Biochemist: The target is a cyclase from Chloroflexota: MEAGTMAHQFVPHTVDDYDRWRAAYDDHLPTRQEYGLKELGVHRGADNSNDITIVFEAESLERVMAFAESSDLKEAMIAAGVQGMPDIWFTD

The starting minibinder is: SEEEELAAMDERVVRMAEEMYRAGAFSSEILRLAIRNAYRRARAGDREYYRLGRRAMTILMLVGMGEEDEARRLLGELIAALRRKANQ

The predicted pose of the binder on its target:
């Protein structure tokens, strides 16, 4: 079960400007791959298109935690114009 | 027993979180332990621990970003919830 067991990480957050966010998000791809995160979807809110939810397939909880406390995440959020603090939650 | 081991870890986590709060200095090691225990307990059937794990993860992120005042506020809330669970 260890091999092939994946978890889903949901990252709802609000951004200042979608095009700025998208460019920064796309540039961040190599870093996300190093943390074992695979994009499953990027969803824009129906009532506010700057409310973004990213769904990741996460390789492990340990790598998610490493990313959560990293300067890589902090720098990406600043570059992307993320407002406030994103929520992070984990499911089977 | 498995129940005794689970209870012992719950108590260890809340005590370490209380010490971190009292000291006024964050430890990523302690926050990671709290996150691991929360998701372990959630997967074992105590669904409230999913919410507690999310909160602990948010605290870890806030500390990494240097937002320690907000992290401390959330830590206080987390400790209260963890103590309630440990006393059950």
């Amino acid at each position: 079960m260890e091999a092939g067991t994946m978890a889903h990480q949901f990252v709802p957050h609000t951004v200042d400007d979608y095009d700025r966010w998208r460019a920064a998000y796309d540039d961040h791809l190599p870093t996300r791959q190093e943390y074992g995160l695979k994009e499953l979807g990027v969803h824009r809110g129906a009532d506010n298109s700057n409310d973004i939810t990213i769904v990741f397939e996460a390789e492990s909880l340990e790598r998610v935690m490493a990313f959560a406390e990293s300067s890589d995440l902090k720098e990406a959020m600043i570059a992307a114009g993320v407002q406030g603090m994103p929520d992070i939650w984990f499911t089977d | 027993s498995e129940e005794e081991e689970l209870a012992a870890m719950d108590e260890r986590v809340v005590r370490m979180a209380e010490e971190m709060y009292r000291a006024g200095a964050f430890s990523s090691e302690i926050l990671r332990l709290a996150i691991r225990n929360a998701y372990r307990r959630a997967r074992a059937g105590d669904r409230e621990y999913y919410r507690l794990g999310r909160r602990a993860m948010t605290i870890l992120m806030l500390v990494g970003m240097g937002e320690e005042d907000e992290a401390r506020r959330l830590l206080g809330e987390l400790i209260a919830a963890l103590r309630r669970k440990a006393n059950q």

Structural biologist: All structures and binding effects here are computed, not measured.

Biochemist: E4D shortens the binder's Glu4, in helix 1, which has no lasting target contact. True or false: mutant and starting design are predicted to bind about equally?

Structural biologist: True. Asp4 also stays clear of the target, probably explaining the tie, although a backbone hydrogen bond to target Lys74 disappears elsewhere. The start remains the parent sequence, our best so far.

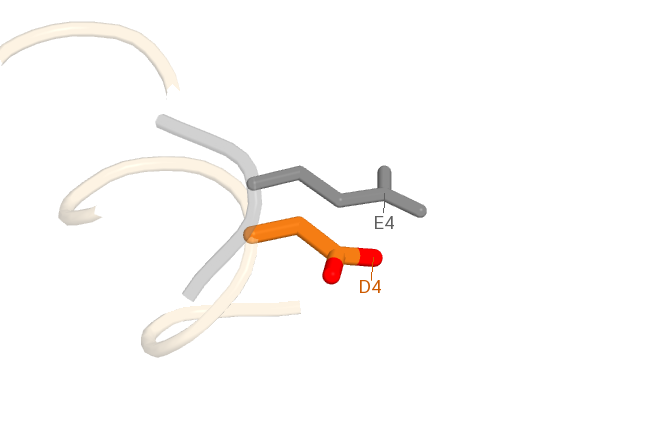
E4D, with the old side chain gray and the new orange; target residues, blue in close-ups, are too distant to appear. Here and below, any dashes link polar atoms that lie close in one sampled model; some don't hold up in repeat predictions, and the text doesn't count them.

Biochemist: I35M replaces Ile35 in binder helix 2, which rests against target Leu61 and Met65. Can this mutant out-bind the parent sequence?

Structural biologist: No, it is predicted to fall far short. No reliable binding arrangement emerges, so contacts cannot explain why. Perhaps flexible methionine cannot reproduce isoleucine's branched shape.

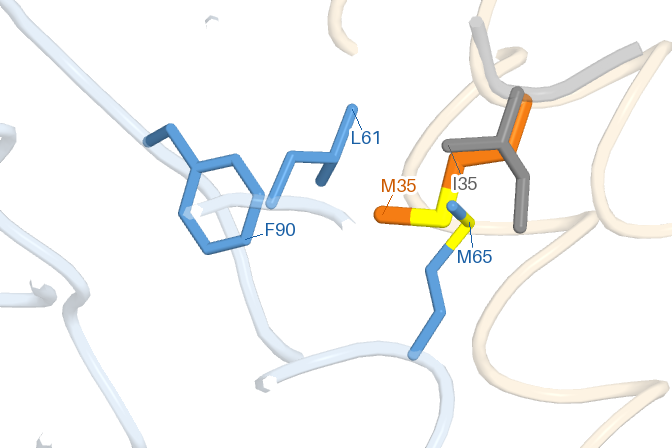
I35M beside target Leu61, Met65 and Phe90.

Biochemist: M65W changes the binder's own Met65, in helix 3, which touches target Lys74, Met77 and Met85 and makes a backbone hydrogen bond to Lys74. How does the bound state respond?

Structural biologist: It is predicted to be stabilised, so M65W is carried forward. Tryptophan keeps the same contacts, and its broad ring may cover this largely hydrophobic patch more fully.

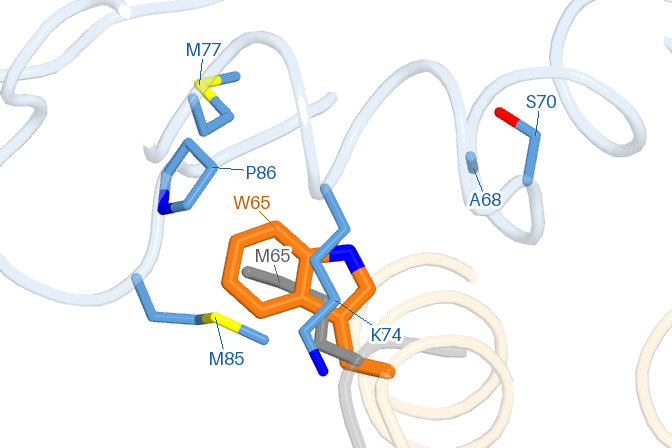
M65W with target Lys74, Met77 and Met85.

Biochemist: W65I puts isoleucine against that patch instead. True or false: predicted binding stays about the same?

Structural biologist: False; it is worse. Ile65 touches target Lys74 and Met85 but loses Met77 and the hydrogen bond, suggesting it is too short to span the patch.

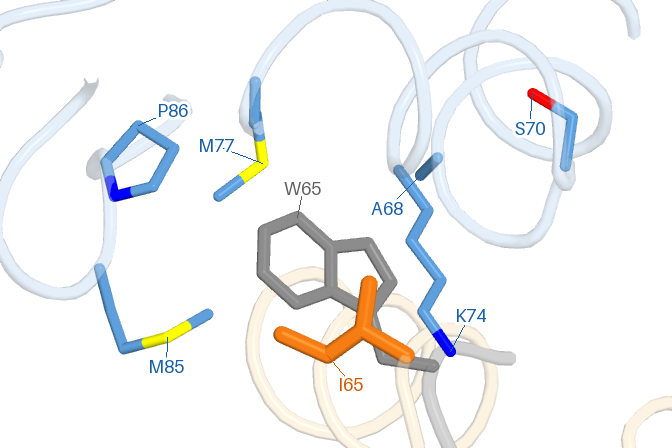
W65I with target Lys74, Met77 and Met85.

Biochemist: R36F replaces Arg36 in binder helix 2, which forms a salt bridge with target Glu62 and leans on target Met65. Can it beat the parent sequence?

Structural biologist: No, modelled binding weakens. Phenylalanine only grazes target Glu2 and Leu61, and the missing charge pair is a likely cause.

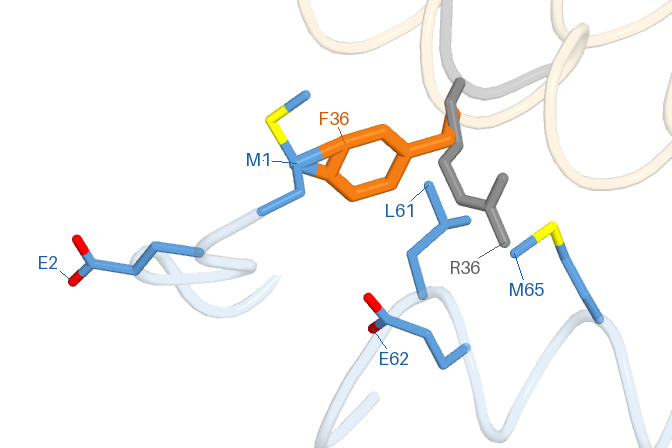
R36F near target Glu2, Leu61, Glu62 and Met65.

Biochemist: S28G removes the side chain of binder Ser28, in helix 2, which hydrogen-bonds to target Glu69. What happens to the bound state?

Structural biologist: Its computed stability is essentially unaltered. Glycine makes no persistent contact, so that bond seems to contribute little. The parent sequence keeps serine.

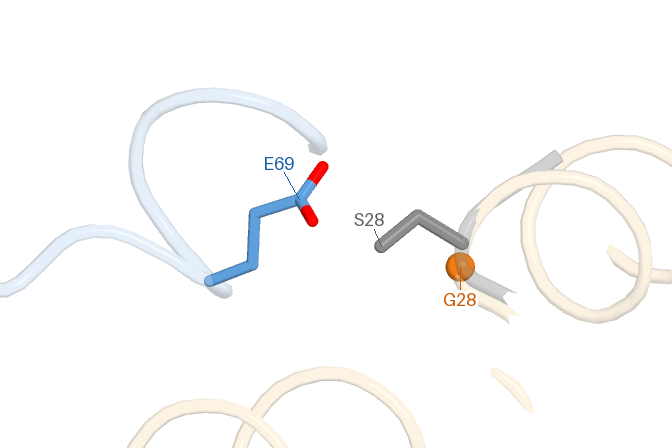
S28G beside target Glu69.

Biochemist: R36Y puts tyrosine where the binder's arginine meets target Glu62 and Met65. True or false: mutant and parent sequence bind about equally?

Structural biologist: False; the mutant is predicted to bind worse. Tyrosine touches target Leu61 and Met65 and hydrogen-bonds to Glu62, while binder Tyr39 loses Leu61. A neutral hydrogen bond apparently cannot replace the salt bridge.

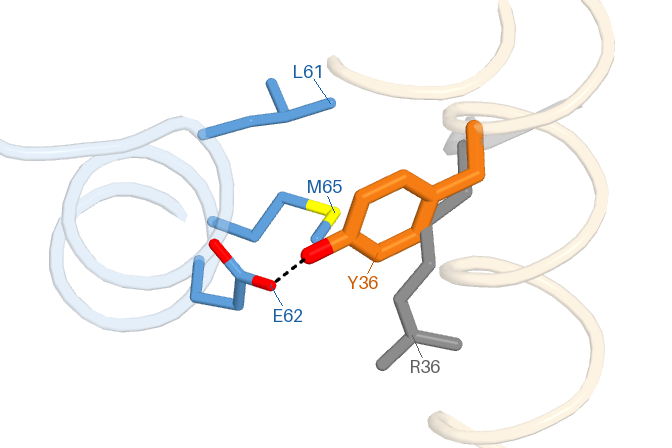
R36Y with target Leu61, Glu62 and Met65.

Biochemist: G64A adds a methyl group to Gly64 in binder helix 3, which just brushes target Glu69. Can this mutant out-bind the parent sequence?

Structural biologist: Yes, in the predictions, and the mutation is kept. Alanine settles against Glu69, and binder Thr58 gains a hydrogen bond to the backbone of target Pro86, though several contacts with target Met85 go. Closer packing or a steadier helix could be responsible.

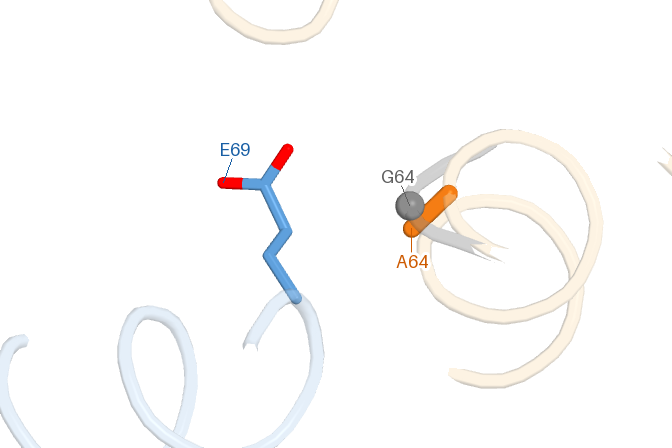
G64A beside target Glu69.

Biochemist: G53V changes Gly53, also in binder helix 3, which has no consistent target contact. How would you characterise its impact on the bound state?

Structural biologist: The modelled complex is stabilised, and Val53 joins the parent sequence. It reaches target Phe90, plausibly burying more hydrophobic surface. Binder Tyr39 also switches its hydrogen bond from the target backbone at Phe90 to that at Ala7.

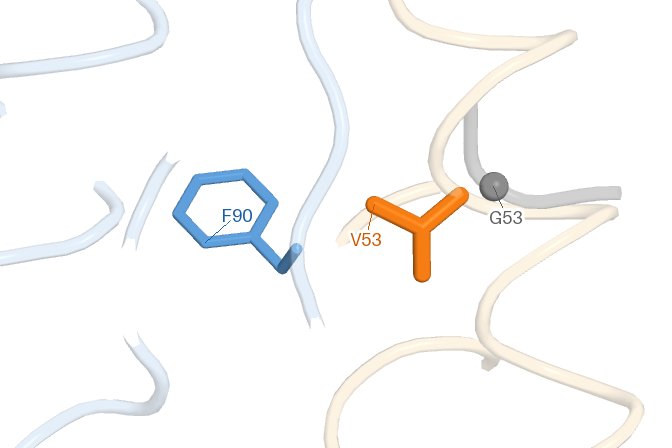
G53V beside target Phe90.

Biochemist: Y50R replaces Tyr50 in binder helix 3, which lies across target Ala7, Phe90, Thr91 and Asp92 and hydrogen-bonds to Asp92. True or false: binding is about unchanged?

Structural biologist: False; predicted binding is far worse. Arginine forms a salt bridge with Asp92 but gives up the ring's packing, which seems to matter more than pairing charges here.

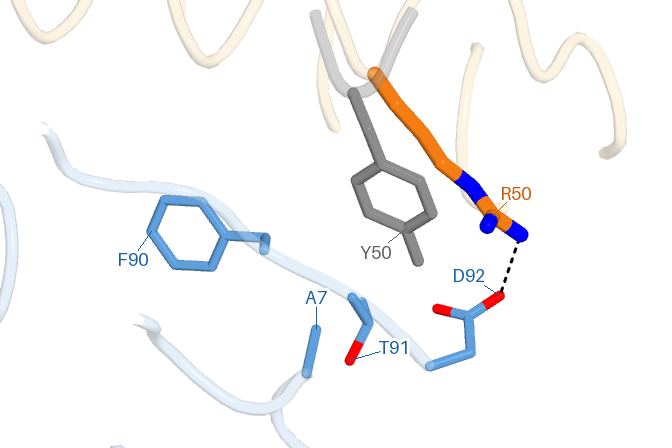
Y50R with target Ala7, Phe90, Thr91 and Asp92.

Biochemist: Y50L swaps that same tyrosine for leucine. Can this mutant outdo the parent sequence?

Structural biologist: No, its expected binding is much weaker. Leucine merely skims target Phe90, so hydrophobicity alone appears insufficient without tyrosine's reach, flat ring and hydroxyl.

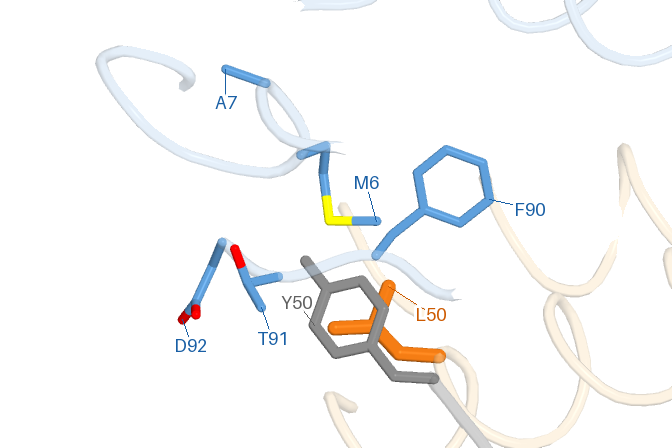
Y50L with target Ala7, Phe90, Thr91 and Asp92.

Biochemist: A64K puts lysine where binder Ala64 sits against target Glu69. What does that do to the bound state?

Structural biologist: It is predicted to be strongly destabilised. Lysine touches Glu69 without forming a salt bridge, and binder Tyr39 loses target Met6 and Ala7. The long side chain may shift the binder by crowding a tight spot.

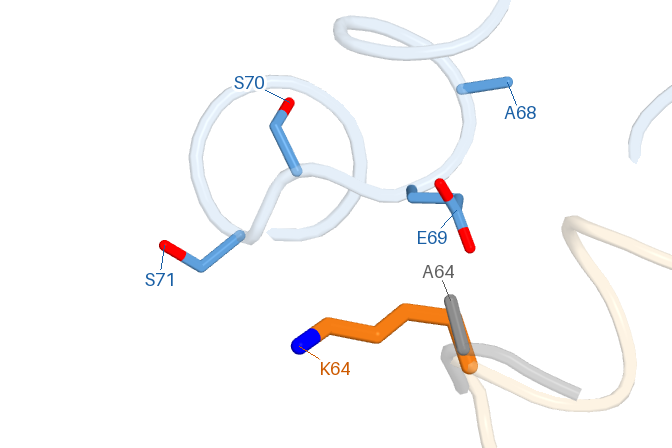
A64K near target Ala68, Glu69, Ser70 and Ser71.

Biochemist: I35S places serine where binder Ile35 meets target Leu61 and Met65. True or false: this mutant matches the parent sequence?

Structural biologist: False; computed binding is far worse. Small, polar serine hardly reaches either residue. Taken with I35M, this suggests the site needs both hydrophobic bulk and a particular shape.

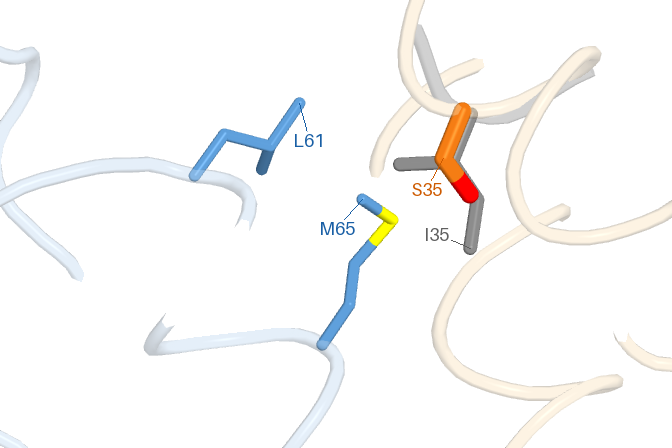
I35S beside target Leu61 and Met65.

Biochemist: R32A trims Arg32 in binder helix 2, which touches target Met65 and forms a salt bridge with Glu69. Can it out-bind the parent sequence?

Structural biologist: No, the prediction is a tie, and arginine stays. Alanine still touches target Met65, so this salt bridge looks dispensable.

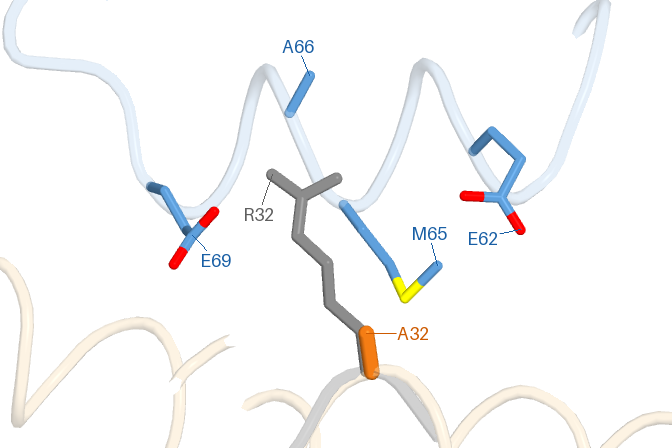
R32A with target Glu62, Met65, Ala66 and Glu69.

Biochemist: R54H changes Arg54 in binder helix 3, which pairs its charge with target Asp87 and lies against Trp89. How is the bound state affected?

Structural biologist: It is destabilised in the model. Histidine keeps both partners, but the salt bridge becomes a hydrogen bond. Being shorter and mostly neutral, it probably holds Asp87 less well.

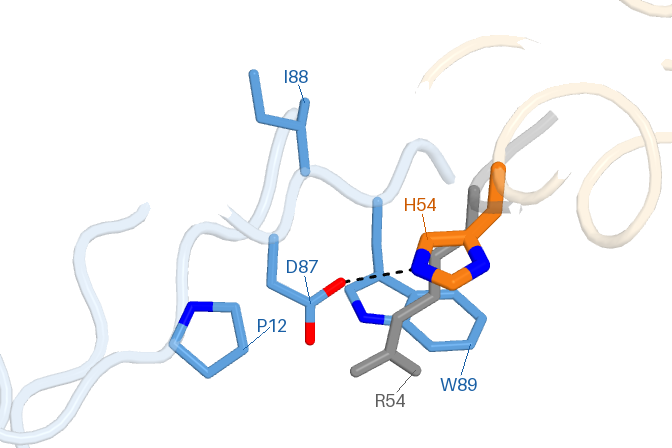
R54H beside target Asp87 and Trp89.

Biochemist: M61F replaces Met61 in binder helix 3, nestled among target Ala68, Pro86, Asp87 and Ile88. True or false: mutant and parent sequence bind about equally?

Structural biologist: False; the mutant is predicted to bind far worse. Phenylalanine keeps those partners except Asp87, while binder Arg36 and Arg43 lose packing contacts. The rigid ring may fit poorly where methionine can bend.

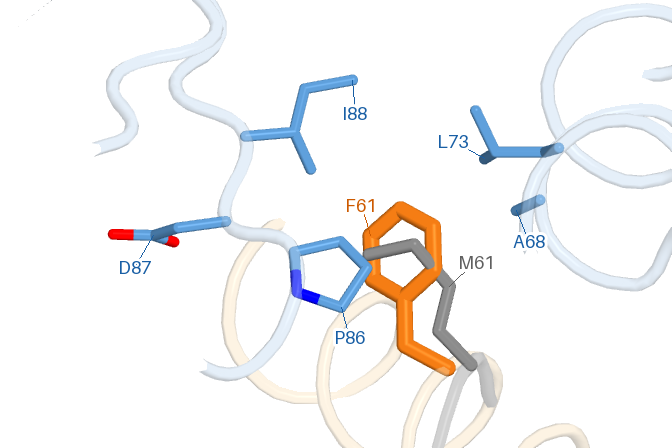
M61F among target Ala68, Leu73, Pro86, Asp87 and Ile88.

Biochemist: Which design comes out best overall?

Structural biologist: The one carrying G53V, G64A and M65W, predicted to bind far better than the start: SEEEELAAMDERVVRMAEEMYRAGAFSSEILRLAIRNAYRRARAGDREYYRLVRRAMTILMLVAWGEEDEARRLLGELIAALRRKANQ

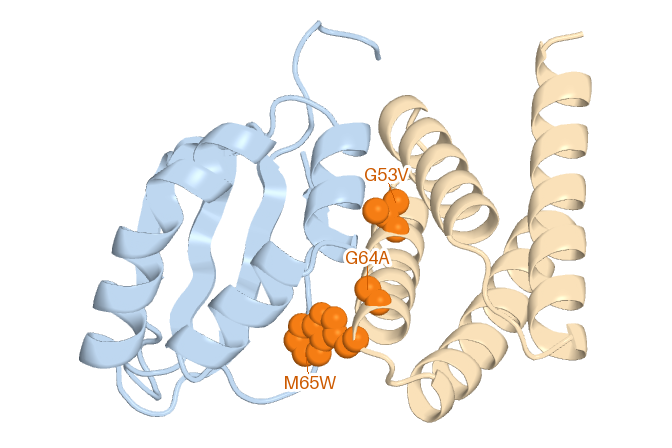
The whole final complex, with the target pale blue, the binder pale orange and side chains that differ from the start as orange spheres.

Biochemist: So what does this target want from a binder?

Structural biologist: The predictions favor closely fitted packing from binder helices 2 and 3. That means branched Ile35 against target Leu61 and Met65, aromatic Tyr50 across target Phe90 and Asp92, flexible Met61 beside target Ile88, and broad Trp65 over target Lys74 and Met77. They also favor modest nonpolar side chains over glycine at binder positions 53 and 64, facing target Phe90 and Glu69.

Arginine is preferred at binder positions 36 and 54, opposite target Glu62 and Asp87, whereas the polar links from binder Ser28 and Arg32 to target Glu69 each appear optional. The predictions argue against replacing those preferred arginines with neutral residues, giving up the ring at 50 or 65, reshaping Ile35, or putting a rigid ring at 61 or a long side chain at 64.